The target was a CBS domain-containing protein from Bacillales, possibly represented by a single domain.

Target sequence: MKSVKDIMTSDVSVCRTDDCLSDAASLMKQKNIGAVPVCDTQGNLMGMVTDRDLVIRGYADKRPDSAPLQQVMSDHLFHCTPECSLEEASRIMAEHQVRRLPVVENGQLMGIISLGDLSTEEMSDEAAGEALQDISERPELH

Starting minibinder sequence: SRFIDPDYHTDAELEEYDEIFAAHIAELRAEMTPENRAETEAHIAQKEEMREDIREILARNAARR

Backbone model:
């Protein structure tokens, strides 16, 4: 039985709480990502900042590029644990309409799992399920 | 590489972002001083790149219609 820790991305690019809007924008562009975790110096997850957060909460509110990410980040986080099942992670993403879910243990960021990660694992499980499905197809009663 | 996720935003949202960047660039130019010129120009250039990315996404979306 696979859990989130088995497939998550553990080498996660993060910002710190005292990084500024332009730092987050640069990291997003450099890594081609639309959301970045924000951690403290101890590795505790403090929030998430998205491309939309930077534009709407940052630039539209006329914050300088040097403003700290704390002013714009989302601190109402939806997350899971490393032991979380893939089904539960999928449910959280669907319920809250997020494409990425931070994986947190004891407040610390351990990794990120994406909707794409779950889709890839579902395809592998579906192949195994197809084989089992063929075995269980027995004479029809029609 | 893009700052703005090409598949997460509506065209209306992308157009709104582009207008926000245009307004911010105008403010940065108005506030530029000899002391902050290099930093301010870098921030303007970054936002101009973001606007170019938005235009490319909008053009892609229009072609898909």
């Amino acid at each position: 039985m696979k859990s989130v820790k088995d497939i998550m991305t553990s080498d996660v690019s993060v910002c710190r709480t005292d990084d500024c809007l332009s730092d987050a924008a640069s990291l997003m562009k450099q890594k081609n990502i639309g959301a970045v975790p924000v951690c403290d110096t101890q590795g505790n997850l403090m929030g998430m900042v998205t491309d939309r957060d930077l534009v709407i909460r940052g630039y539209a509110d006329k914050r300088p590029d040097s403003a700290p990410l704390q002013q714009v980040m989302s601190d109402h986080l939806f997350h899971c644990t490393p032991e979380c099942s893939l089904e539960e992670a999928s449910r959280i993403m669907a319920e809250h309409q997020v494409r990425r879910l931070p994986v947190v243990e004891n407040g610390q960021l351990m990794g990120i799992i994406s909707l794409g990660d779950l889709s890839t694992e579902e395809m592998s499980d579906e192949a195994a399920g197809e084989a089992l499905q063929d075995i269980s197809e027995r004479p029809e009663l029609h | 590489s893009r700052f703005i996720d090409p598949d997460y935003h509506t065209d209306a949202e992308l157009e709104e972002y582009d207008e926000i960047f245009a307004a911010h660039i105008a403010e940065l130019r108005a506030e530029m001083t000899p002391e902050n010129r290099a930093e301010t120009e870098a921030h303007i250039a970054q936002k101009e790149e973001m606007r170019e990315d938005i235009r490319e996404i909008l053009a892609r979306n229009a072609a898909r219609r």

All structures and binding effects described here were computed, and none was measured.

The first variant changed binder Lys47 to Met, which reduced predicted binding. In the second helix, Lys47 had rested against target Tyr59 and formed a salt bridge with target Asp65. Methionine kept the tyrosine contact but had no charge to offer the aspartate. Polar contacts with target Lys29 and Asn32 also disappeared elsewhere, so the lost bridge may have been only part of the cost. The starting sequence remained the working design.

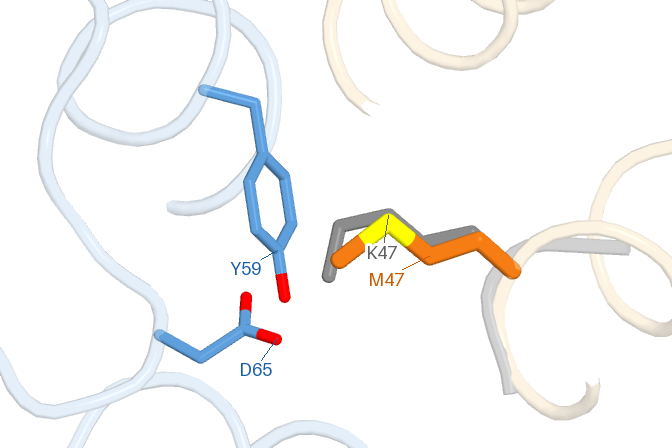
Binder Lys47 to Met beside target Tyr59 and Asp65, with the old side chain in gray, the new in orange and target residues in blue. Each close-up shows one of several predicted models, with close polar atoms joined by dashes; the text follows the consensus of the predictions, so the two can differ.

With Tyr17 to Phe and His24 to Trp together in the binder's first helix, modelled binding worsened sharply. Tyr17 had hydrogen-bonded to target Arg52 and lain against Val55 and Ile56, while His24 had touched target Tyr59. The variant could not be placed reliably on the target, so the effects of the missing hydroxyl and the larger ring could not be separated. Both substitutions were dropped.

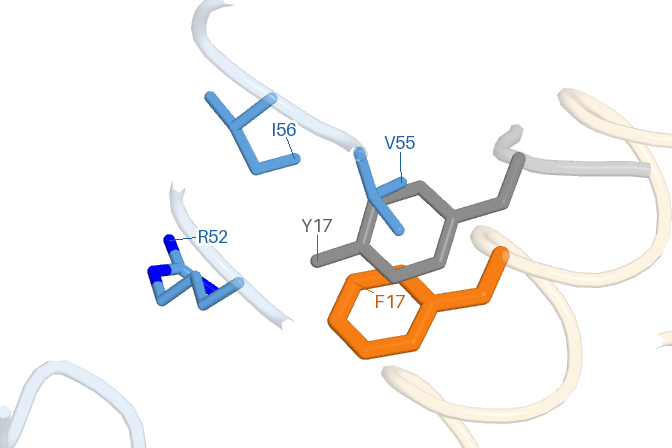
Binder Tyr17 to Phe, with target Arg52, Val55 and Ile56.

The variant combining Arg2 to His and Glu16 to Arg was predicted to bind more strongly than the working design, and replaced it. In the N-terminal loop, binder residue 2 kept its backbone hydrogen bond to target Asn32, and in the first helix residue 16 still only grazed target Ile56. Elsewhere, binder Gln46 and Met50 gained contacts with target Ser22 and Ala25, respectively. The second helix may have seated better, but neither substitution could be credited alone.

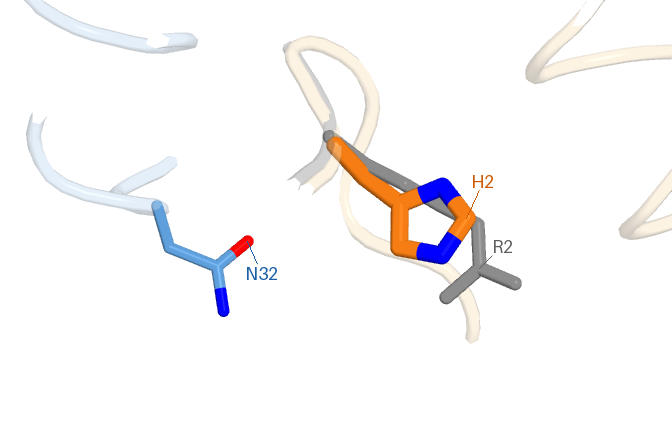
Binder Arg2 to His, with target Asn32.

Next, His9 was changed to Ile in the binder's loop, and the computed outcome was a steep decline. His9 had hydrogen-bonded to target Asp51, which an isoleucine side chain cannot do. No dependable binding arrangement emerged, suggesting that this polar contact helped anchor the loop. Histidine was retained.

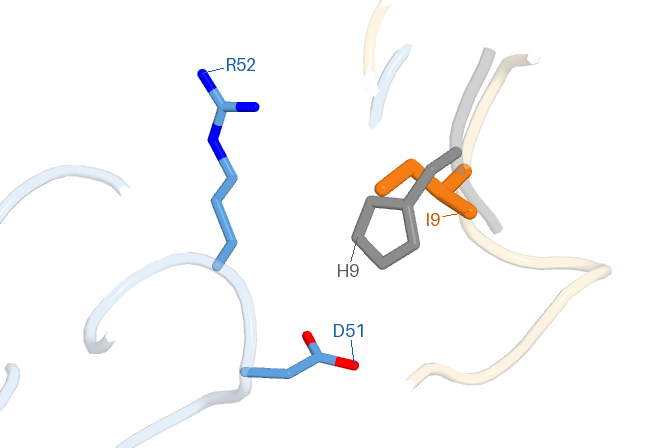
Binder His9 to Ile, near target Asp51 and Arg52.

In the binder's first helix, Glu27 to Trp boosted predicted binding. Glutamate had formed a salt bridge with target Lys62, whereas tryptophan lay along target loop residues Lys62, Arg63 and Pro64. Covering this surface with a broad ring was probably worth more than the ion pair. Trp27 entered the working design.

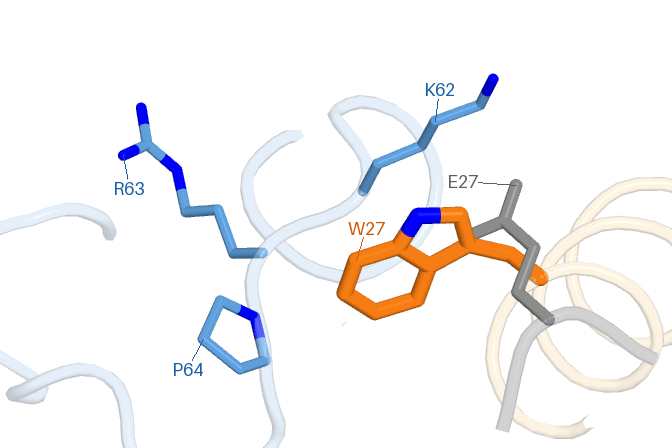
Binder Glu27 to Trp, with target Lys62, Arg63 and Pro64.

Predicted binding held when Lys47 to Met was tried on this updated binder. Methionine again kept target Tyr59 and gave up the bridge to Asp65, but this time binder His24 gained a hydrogen bond to that aspartate, perhaps compensating. The working design kept lysine.

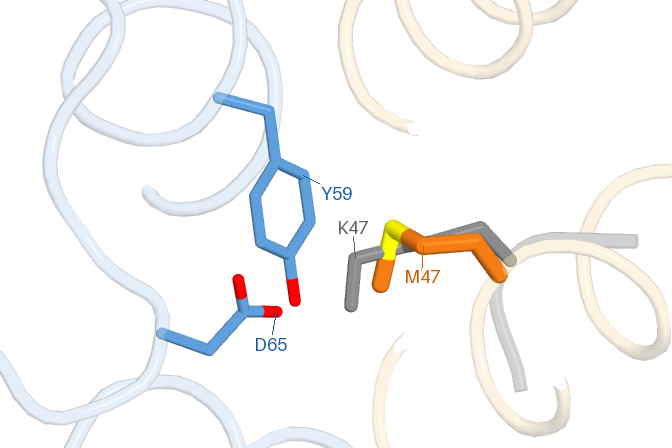
Binder Lys47 to Met, with target Tyr59 and Asp65.

Set against the working design, the His24 to Asp variant was modelled as a weaker binder and was discarded. His24 had contacted target Tyr59 and Lys62 and hydrogen-bonded to the Tyr59 backbone. Aspartate lost these interactions and brought a negative charge close to target Asp65, while binder Trp27 lost touch with target Arg63 and Pro64. Repulsion and poorer packing both plausibly contributed.

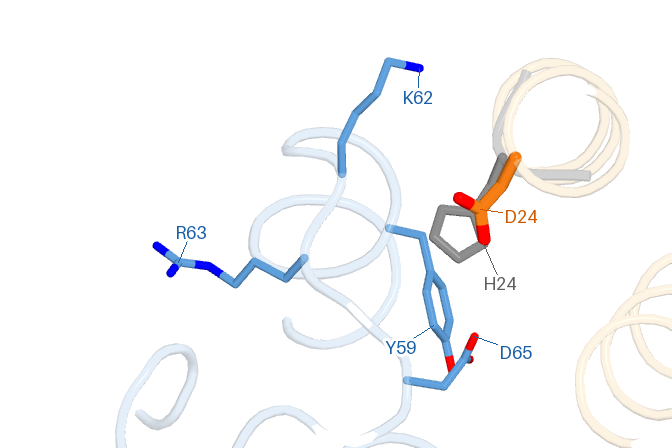
Binder His24 to Asp, with target Tyr59, Lys62, Arg63 and Asp65.

Binder Ala59 was then changed to Arg, with no change in expected binding. Neither side chain at this second-helix position engaged the target consistently, which probably explained the indifference. Alanine stayed.

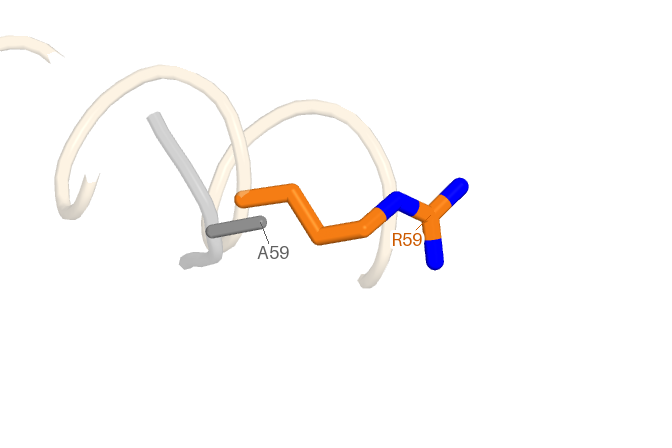
Binder Ala59 to Arg, with no target residue near enough to be drawn.

In the binder's loop, Asp5 to Lys did not alter predicted binding and was not adopted. The backbone hydrogen bond to target Asp51 survived the charge reversal, and lysine reached target Ile33, Gly34 and the Asn32 backbone. These gains may have been offset as binder Ser1 and His2 lost their backbone hydrogen bonds to target Lys29 and Asn32.

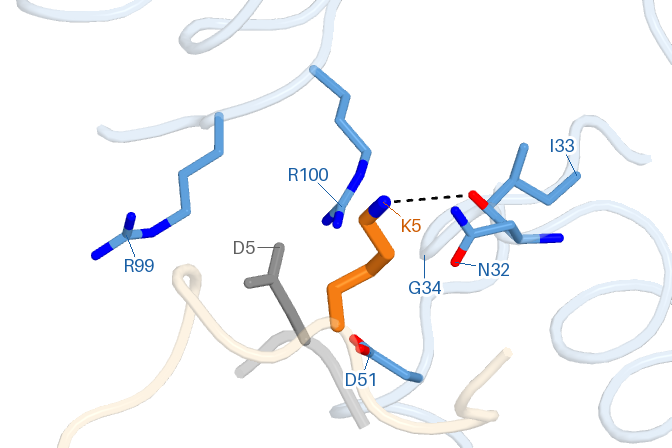
Binder Asp5 to Lys, among target Asn32, Ile33, Gly34, Asp51, Arg99 and Arg100.

Computed binding with Ser1 to His, at the binder's N-terminus, held steady. Histidine preserved the backbone hydrogen bond to target Lys29 and the contact with Asn32, but exchanged serine's side-chain hydrogen bond to Lys29 for packing. The trade appeared even, and serine remained.

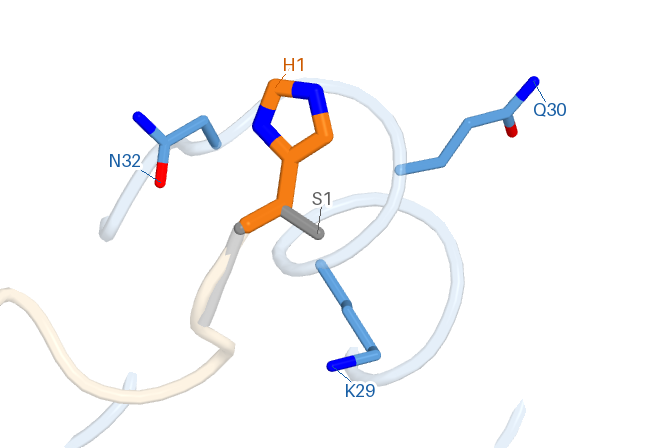
Binder Ser1 to His, with target Lys29, Gln30 and Asn32.

The His24 to Phe variant was predicted to be an equivalent binder, leaving the working design unchanged. Phenylalanine lacked the hydrogen bond to the target Tyr59 backbone but lay against Tyr59, Lys62 and Arg63. Binder Trp27 lost target Arg63 and Pro64, as it had with Asp24, so a neutral ring apparently suited position 24 better than a short acid did.

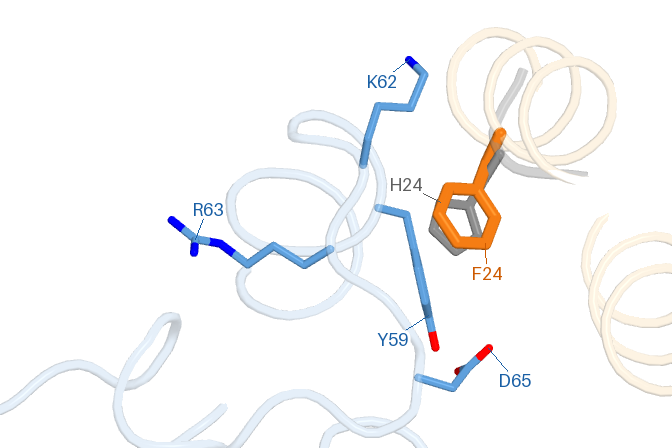
Binder His24 to Phe, with target Tyr59, Lys62, Arg63 and Asp65.

In the binder's second helix, Gln46 was changed to Leu, and modelled binding stayed level. A hydrogen bond to target Ser26 gave way to glancing contacts with Ser22, Ala25, Ser26 and Lys29, implying that the bond added little. Leucine was not carried forward.

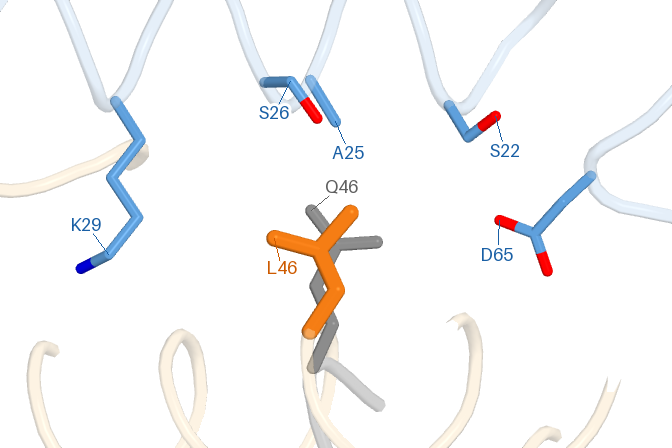
Binder Gln46 to Leu, with target Ser22, Ala25, Ser26, Lys29 and Asp65.

Changing binder His2 to Gln left predicted binding unaltered, and histidine was kept. Arginine, histidine and glutamine had all bonded to target Asn32 through the binder's backbone, so side-chain identity seemed unimportant to that contact.

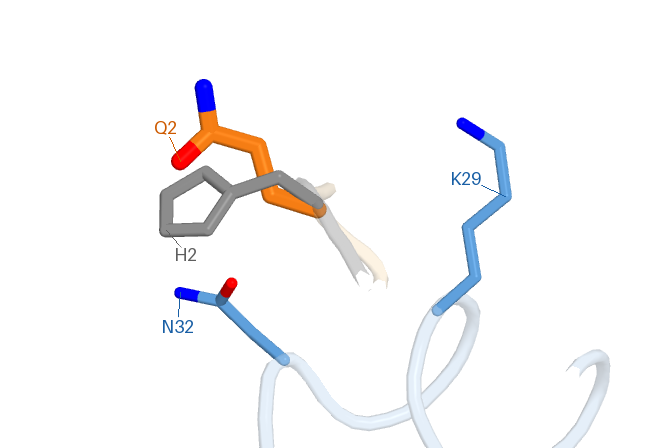
Binder His2 to Gln, near target Lys29 and Asn32.

With Phe21 to Leu in the binder's first helix, computed binding improved, and the variant became the working design. Phenylalanine had touched target Val55 and Tyr59, whereas leucine touched only Tyr59. Binder Tyr17 gained packing against target Arg52 and binder His24 a hydrogen bond to target Asp65, although binder Phe3 lost target Met28 and Asp51. The smaller side chain may have let the helix settle differently, but these mixed changes did not clearly explain the gain.

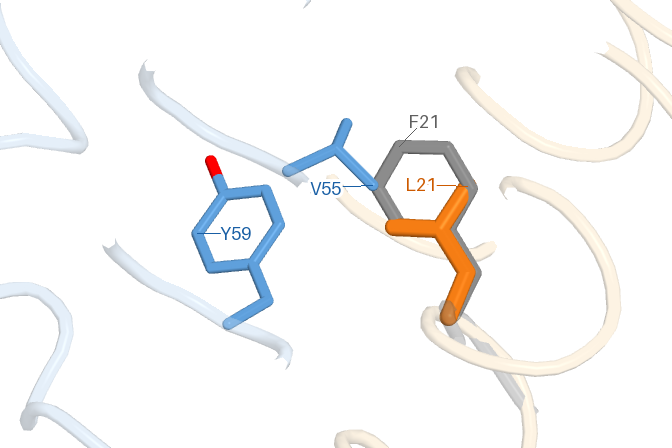
Binder Phe21 to Leu, with target Val55 and Tyr59.

The Tyr17 to Phe variant matched the working design in predicted binding and was not retained. Both rings sat against target Arg52, Val55 and Ile56, and tyrosine by now had no hydrogen bond to lose. This hinted that the earlier paired decline arose from binder Trp24 or the combination, though the background had since changed.

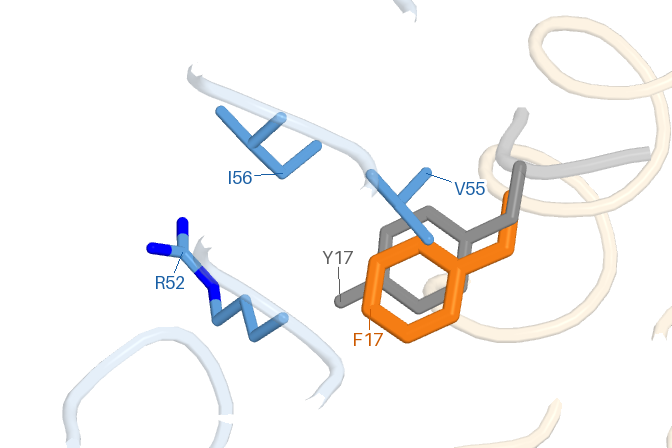
Binder Tyr17 to Phe, beside target Arg52, Val55 and Ile56.

The binder next received Gln46 to His and Lys47 to Leu together, and the predicted outcome was a decline. His46 hydrogen-bonded to target Tyr59 in place of Ser22 and Ser26, while Leu47 kept Tyr59 but lost the bridge to target Asp65. Binder His24 also lost its bond to Asp65, and binder Trp27 withdrew from target Arg63 and Pro64. Depriving Asp65 of these partners was a plausible cause, although neither substitution was tested alone. Both were discarded.

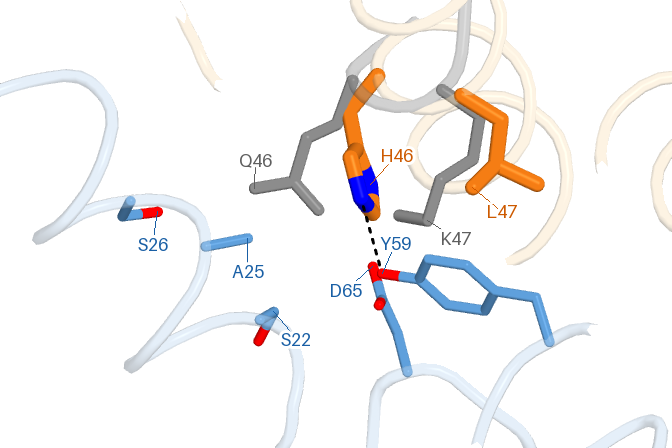
Binder Gln46 to His and Lys47 to Leu, with target Ser22, Ala25, Ser26, Tyr59 and Asp65.

In this binder, Gln46 to Val did not alter expected binding. Valine made no lasting target contact, forfeiting the hydrogen bonds to target Ser22 and Ser26. As with leucine, glutamine's interactions appeared dispensable, and the working design stood.

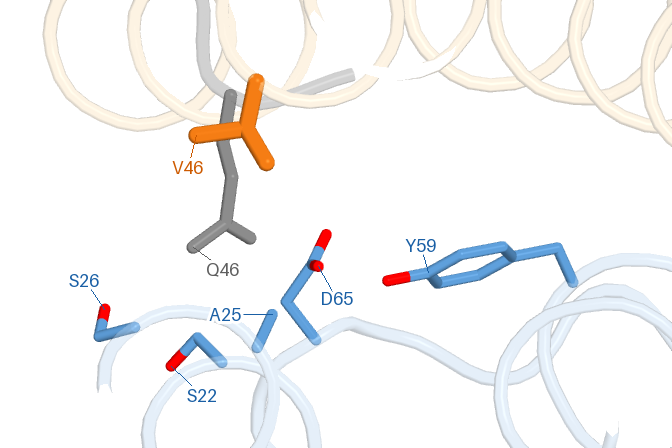
Binder Gln46 to Val, with target Ser22, Ala25, Ser26, Tyr59 and Asp65.

The best design overall carried Arg2 to His, Glu16 to Arg, Phe21 to Leu and Glu27 to Trp. Its interface was modelled with confidence, and it was predicted to bind far better than the starting design.

Final sequence: SHFIDPDYHTDAELERYDEILAAHIAWLRAEMTPENRAETEAHIAQKEEMREDIREILARNAARR

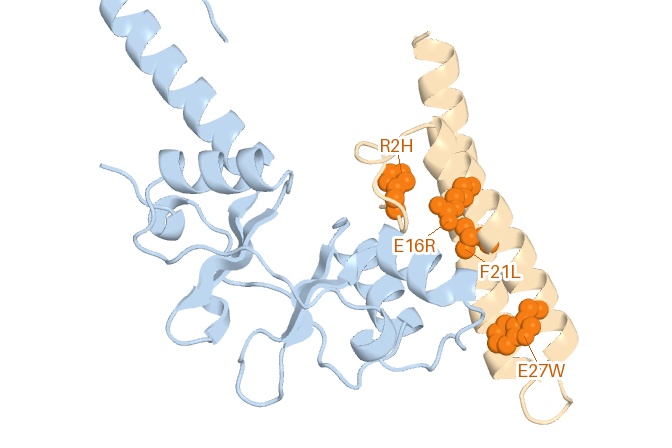
The final complex, with the target in pale blue, the binder in pale orange and side chains that differ from the start as orange spheres.

Taken together, the predictions favored a hydrophobic first-helix face, formed by binder positions 17, 20 and 21, over target Val55, Ile56, Tyr59 and Ala60. Tyrosine or phenylalanine served at 17 in the final background, and leucine outperformed phenylalanine at 21. They also favored tryptophan at binder position 27, against the target loop from Lys62 to Pro64, and histidine or phenylalanine at 24. Target Asp51 appeared to need a hydrogen-bonding side chain at binder position 9, and target Asp65 a partner such as binder Lys47 or His24. Binder positions 1, 2, 5, 46 and 59 tolerated the single substitutions tried, without benefit. The predictions argued against an aliphatic residue at 9, an acid at 24, the pairing of Phe17 with Trp24, and a nonpolar residue at 47 when nothing else bonded to target Asp65.